Substitutions in a minibinder against Sjogrens syndrome scleroderma autoantigen 1

The target was Sjogrens syndrome scleroderma autoantigen 1 from the TACK group.

Target sequence: MSELLRTGAVMLSATCPDCKVPLFKLRSGEIICPSCDRRVVFAADEQEAKRVVTEQTVISEAESVVLEKISELTKLIKESSSEESYLLAKQLLRWLSIAEKIKKIQELSGKESQ

Starting binder: QEESDKLKFKFFERLFLRLLRAIKRILKGLHRHHHRHSRRRRRELMELMEEMQRKNPDSKYTNILLEVAKVLMSVLD

All structures were predicted, and the binding outcomes were computed from them rather than measured.

Predicted affinity following Lys10 to Arg, Phe12 to Val and Lys55 to Arg in the binder turned out higher. In the first helix, position 10 traded a glancing contact with target Gln56 for one with Lys111, and position 12 gave up a backbone hydrogen bond to target Arg39 and packing around Lys103. Position 55, in the second helix, left target Cys36. The pose shifted, and binder Glu13 gained a salt bridge to target Lys103. That pairing may have helped, but no substitution could be credited alone. This mutant became the incumbent.

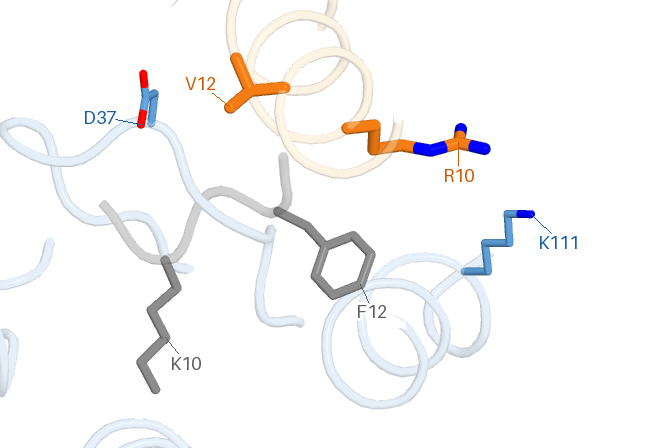
Phe12 to Val and Lys10 to Arg near target Asp37 and Lys111, with old side chains gray, new ones orange and target residues blue. In every panel, a dashed line is a polar contact in that particular model; only those that persist from model to model count as bonds in the text.

Swapped into the incumbent, Phe16 to Leu and Leu17 to Val did not appreciably alter predicted binding. Leu16 added target Ala99 and Glu100 to the Lys103 contact of the phenylalanine, while the shorter Val17 kept Glu100 but lost Lys103 and Lys104. The pose moved and the Glu13 salt bridge disappeared, so gains and losses may have cancelled. Neither substitution was retained.

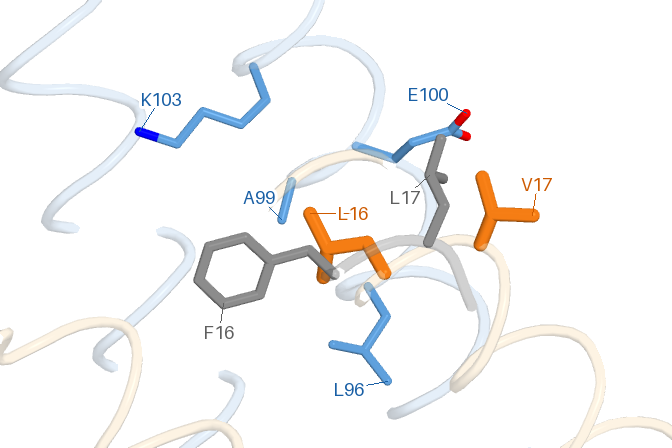
Phe16 to Leu and Leu17 to Val, with target Leu96, Ala99, Glu100 and Lys103.

The Arg21 to Trp mutant was dropped, as it was predicted to bind worse. Arginine in this first-helix position had formed a salt bridge with target Glu100, despite lying near the positive Lys104. A bulky, neutral tryptophan could not supply that pairing, a plausible cause of the decline, although the mutant could not be placed reliably on the target.

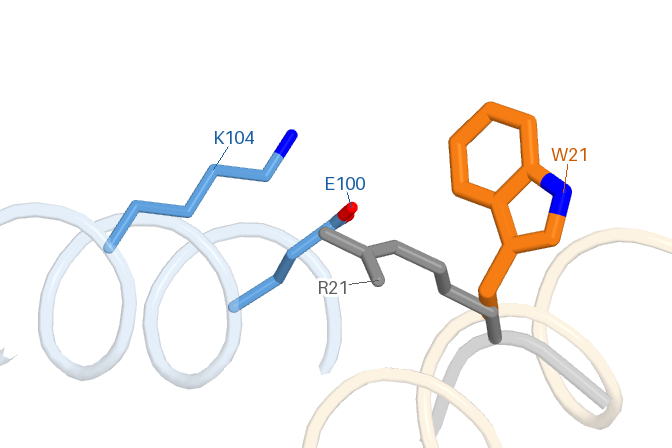
Arg21 to Trp, with target Glu100 and Lys104.

Ile23 to Thr greatly weakened predicted affinity and left the binding mode uncertain. Ile23 had only grazed target Leu96, so its direct contacts did not explain so large an effect. The smaller, polar threonine may have undermined hydrophobic packing that supported the binder's first helix.

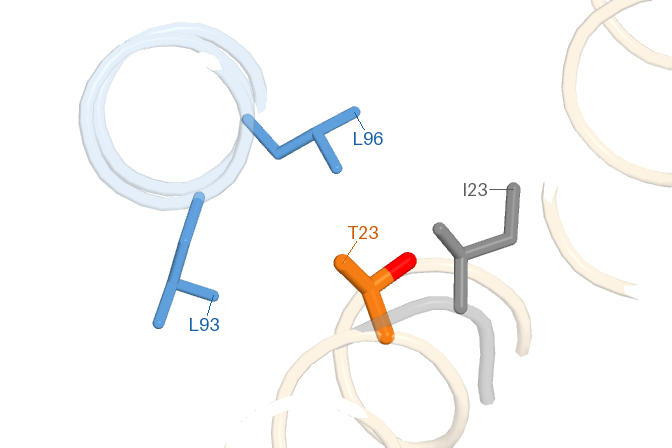
Ile23 to Thr, with target Leu93 and Leu96.

With Phe9 to Lys, the resulting binder was predicted to be looser than the incumbent. The ring, near the start of the first helix, had rested against Asp37 and Arg38 in a target strand. Lysine found no lasting partner, and the bridge from binder Glu13 to target Lys103 was lost. A flat ring probably suited this surface better than a flexible, charged chain.

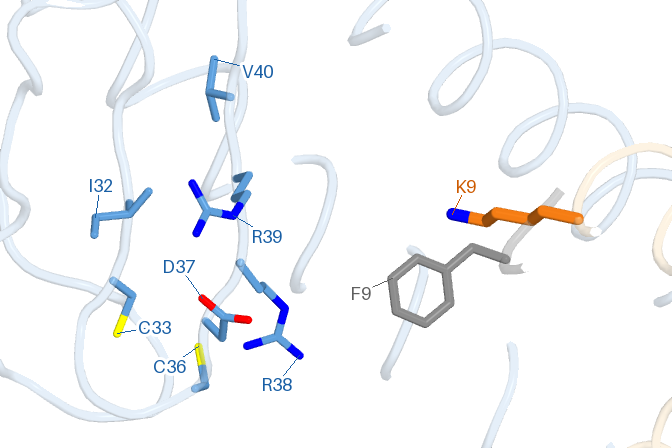
Phe9 to Lys, with target residues including Cys36, Asp37, Arg38 and Arg39.

Modelled affinity following Leu20 to Val, Ile23 to Val and Val68 to Ile turned out far lower, and no dependable pose emerged. In the incumbent, Leu20 had met target Ala99 and Glu100, Ile23 had brushed Leu96, and Val68 in the third helix had touched Thr74. Shortening two neighboring hydrophobic side chains may have left a gap, but crowding at position 68 could not be excluded.

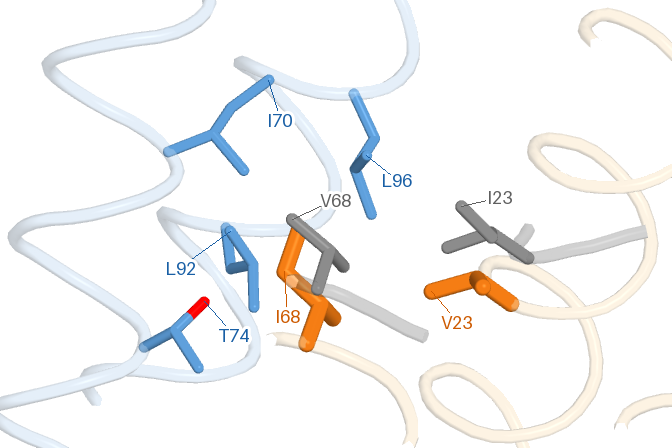
Val68 to Ile and Ile23 to Val, with target Ile70, Thr74, Leu92 and Leu96.

Introduced into the incumbent, Phe9 to Trp impaired predicted binding. Tryptophan kept the contact with target Arg38 but lost Asp37, and firmer contact between binder Ile23 and target Leu96 did not compensate. Together with the lysine result, this suggested that the size and shape of phenylalanine mattered, and that aromatic character alone was insufficient.

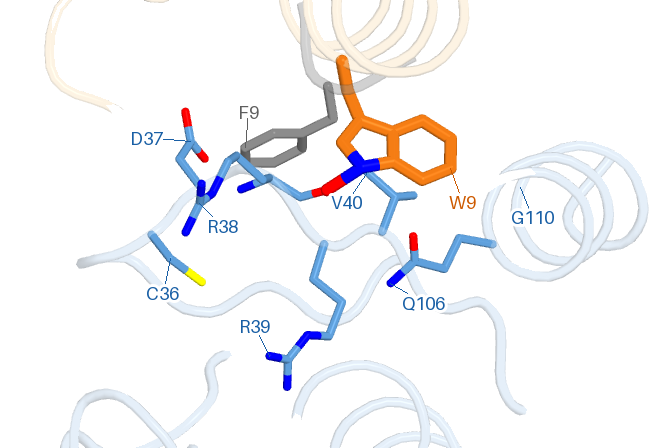
Phe9 to Trp, with target residues including Asp37, Arg38, Arg39 and Gln106.

The Arg21 to Met mutant was set aside, with poorer predicted binding. Methionine only skimmed target Glu100, where arginine had made a salt bridge, and binder Glu13 also lost its bridge to target Lys103. Since slender and bulky neutral replacements both fared worse, the positive charge was probably the useful feature.

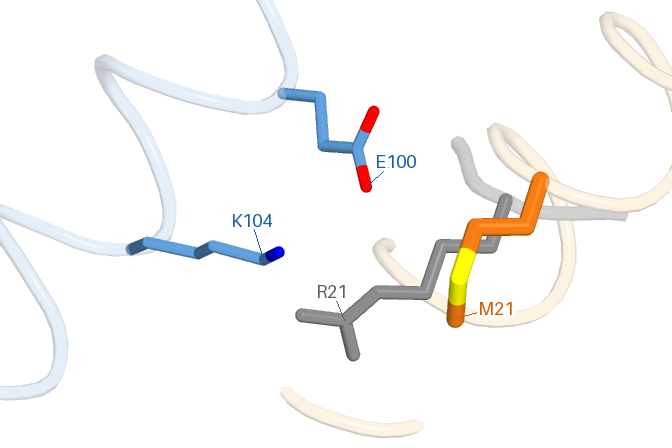
Arg21 to Met, with target Glu100 and Lys104.

Leu17 to Ile improved predicted affinity and was carried forward. The side chain still lay against Lys103 and Lys104 on the target helix but exchanged Glu100 for Glu107, while binder Arg21 settled against Glu100. Isoleucine branches closer to the backbone than leucine and is longer than valine, which may have fitted it to the hydrocarbon stems of these charged residues.

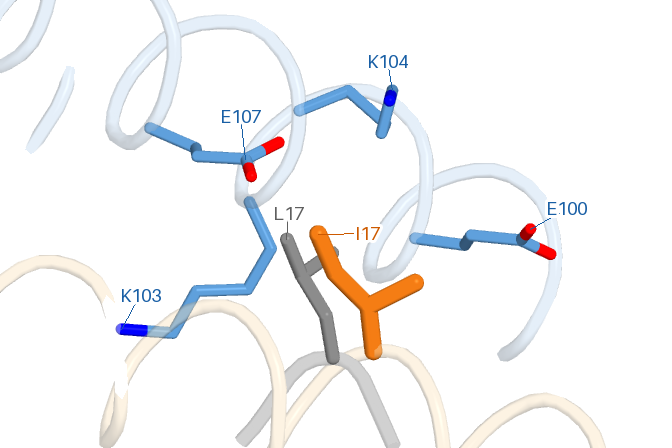
Leu17 to Ile, with target Glu100, Lys103, Lys104 and Glu107.

When Phe16 to Leu was evaluated alone, the resulting binder was predicted to be looser than the incumbent. Leucine moved from target Lys103 to Ala99 and Glu100, and the pose shifted. Binder Glu13 came near the like-charged target Glu100, and binder Arg14 lost a salt bridge to target Glu107. The ring may have helped align these charges, although the same substitution had been tolerated alongside Val17.

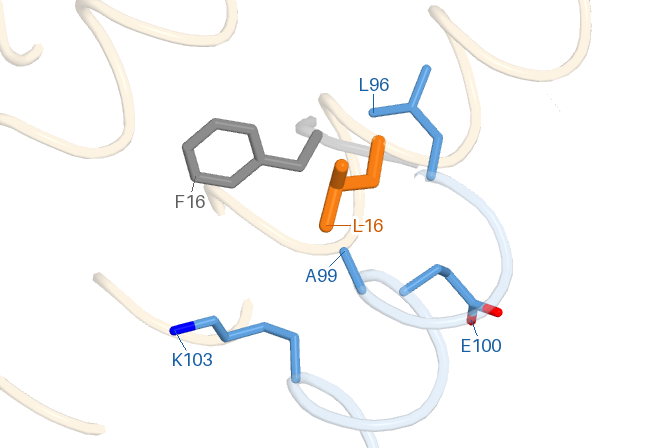
Phe16 to Leu, with target Leu96, Ala99, Glu100 and Lys103.

Computed affinity following Leu20 to Ile turned out higher, and this mutant became the incumbent. Isoleucine preserved the contacts with target Ala99 and Glu100 and also reached Leu96. The added hydrophobic packing, achieved with no change in side-chain size, probably outweighed the loss of contact between binder His31 and target Lys90.

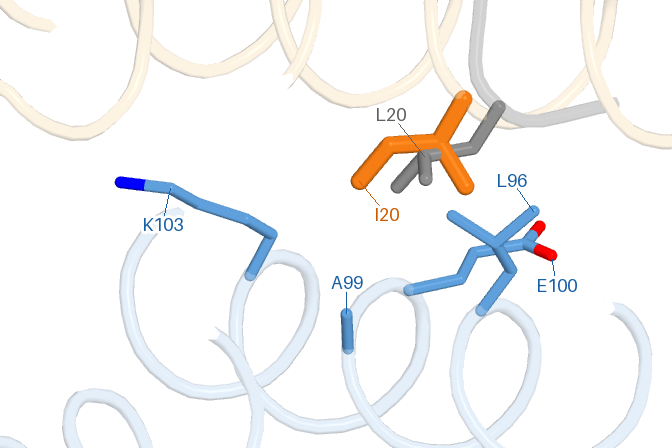
Leu20 to Ile, with target Leu96, Ala99, Glu100 and Lys103.

Swapped into the incumbent, Glu2 to Asp and Leu27 to Met severely impaired predicted binding. Position 2 had no persistent target contact in either form. Leu27 had sat among target Ala89, Leu92 and Leu93, whereas methionine abandoned both leucines and reached Tyr86 and Lys90. In the altered pose, binder Glu13 and Ile17 both lost target Lys103. Loss of the leucine cluster was the likelier cause, though it was not isolated.

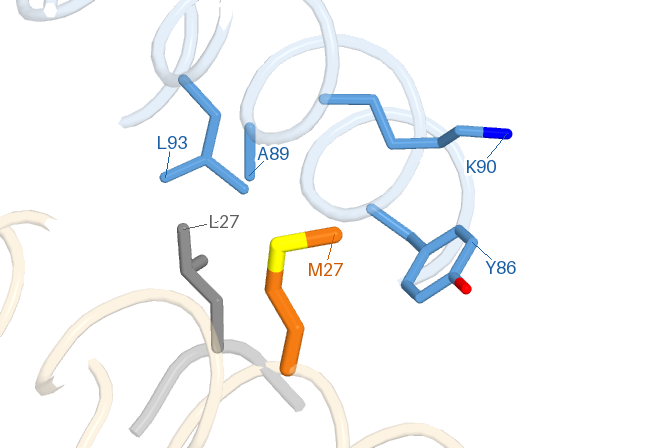
Leu27 to Met, with target Tyr86, Ala89, Lys90 and Leu93.

The Arg10 to Asn and Val75 to Phe mutant brought no clear predicted gain or loss. Asn10 hydrogen-bonded to target Glu107 in place of the arginine's contact with Lys111. Near the binder's C terminus, Phe75 pressed against target Ile77 and Ser85, where valine had scarcely reached Ile77. The pose shifted and the Glu13 salt bridge broke, perhaps offsetting these additions. The incumbent stood.

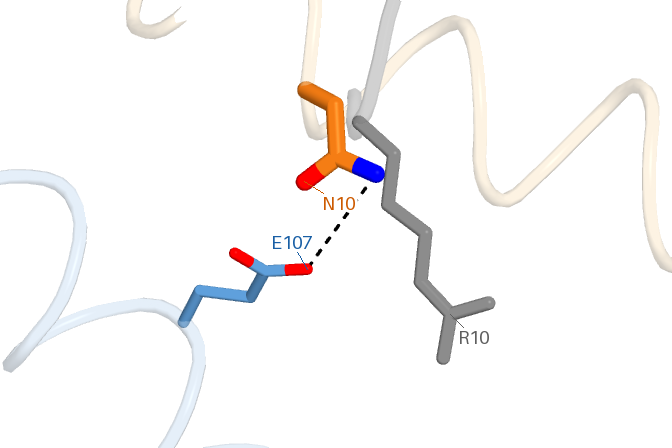
Arg10 to Asn, with target Glu107.

His31 to Ile together with Val75 to Leu improved predicted affinity, and both were adopted. Histidine, far along the first helix, had made only marginal contact with target Tyr86. Isoleucine nestled among Tyr86, Ala89, Lys90 and Leu93, a largely nonpolar patch suited to an aliphatic side chain. Leu75, like valine, only grazed target Ile77. The contacts therefore pointed to Ile31, although it was not tested alone.

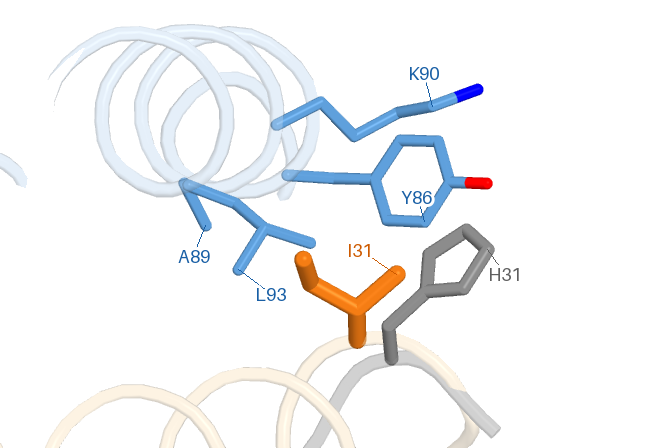
His31 to Ile, with target Tyr86, Ala89, Lys90 and Leu93.

With Arg10 to Lys, Arg55 to Tyr and Glu67 to Phe, the resulting binder was predicted to be about as tight as the incumbent. Position 10 remained positive and near target Lys111, and position 55 stayed off the interface. In the third helix, Phe67 replaced a salt bridge to target Lys78 with packing against Thr74 and Lys75, possibly an even exchange. None was retained.

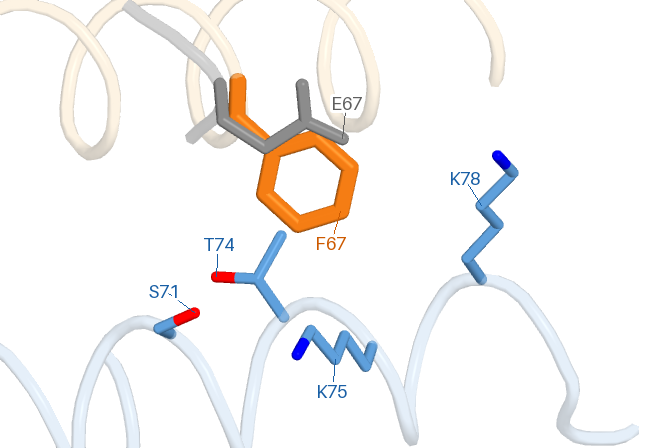
Glu67 to Phe, with target Ser71, Thr74, Lys75 and Lys78.

Predicted affinity following Val12 to Ile and Arg14 to Glu was essentially unchanged. Valine had lain against target Asp37, whereas isoleucine only brushed Cys36 and Asp37. Glu14 turned a salt bridge with target Glu107 into a meeting of like charges. The contacts did not explain this tolerance, though solvent may have screened the charges. The incumbent was kept.

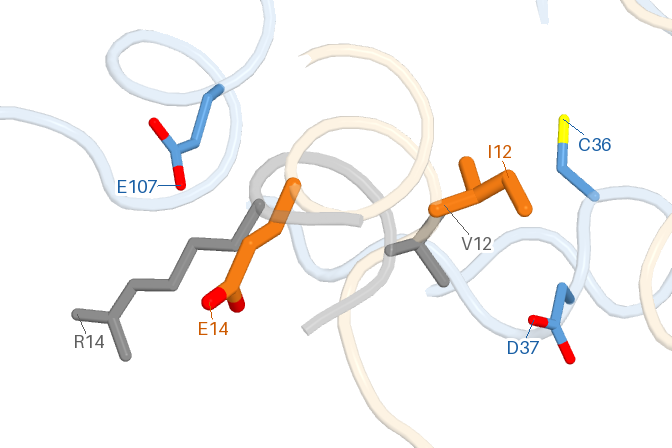
Arg14 to Glu and Val12 to Ile, with target Cys36, Asp37 and Glu107.

The best design carried Arg10, Val12, Ile17, Ile20, Ile31, Arg55 and Leu75. It had a confidently modelled interface and was predicted to bind far better than the starting binder.

Final binder: QEESDKLKFRFVERLFIRLIRAIKRILKGLIRHHHRHSRRRRRELMELMEEMQRRNPDSKYTNILLEVAKVLMSLLD

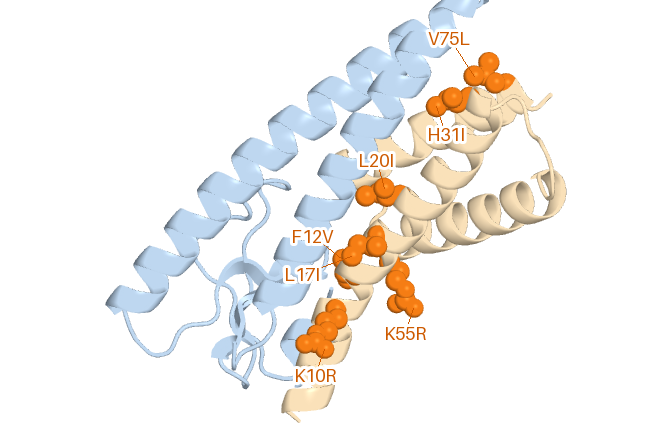
The final complex, with the target pale blue, the binder pale orange and side chains differing from the start as orange spheres.

Overall, the predictions favored a hydrophobic stripe along the binder's first helix, facing the target helix from Tyr86 to Glu107. Isoleucine suited binder positions 17 and 20 and probably 31, with leucine at 27, isoleucine at 23 and phenylalanine at 9 and 16. Target Glu100 favored a positive partner at position 21, and binder Lys24, never varied, also paired with it. The bridge from binder Glu13 to target Lys103 was absent from several weaker mutants, but also from some neutral ones. In the third helix, Tyr61, Ile64, Val68 and Val71 covered the target from Glu63 to Lys78, though none was tested alone.

The predictions argued against neutral residues at binder position 21, threonine at 23, and lysine or tryptophan at 9. Combinations containing valine at 20 and 23, or methionine at 27, were strongly disfavored. Positions 10, 12, 14, 55, 67 and 75 appeared more permissive, at least in the combinations tried.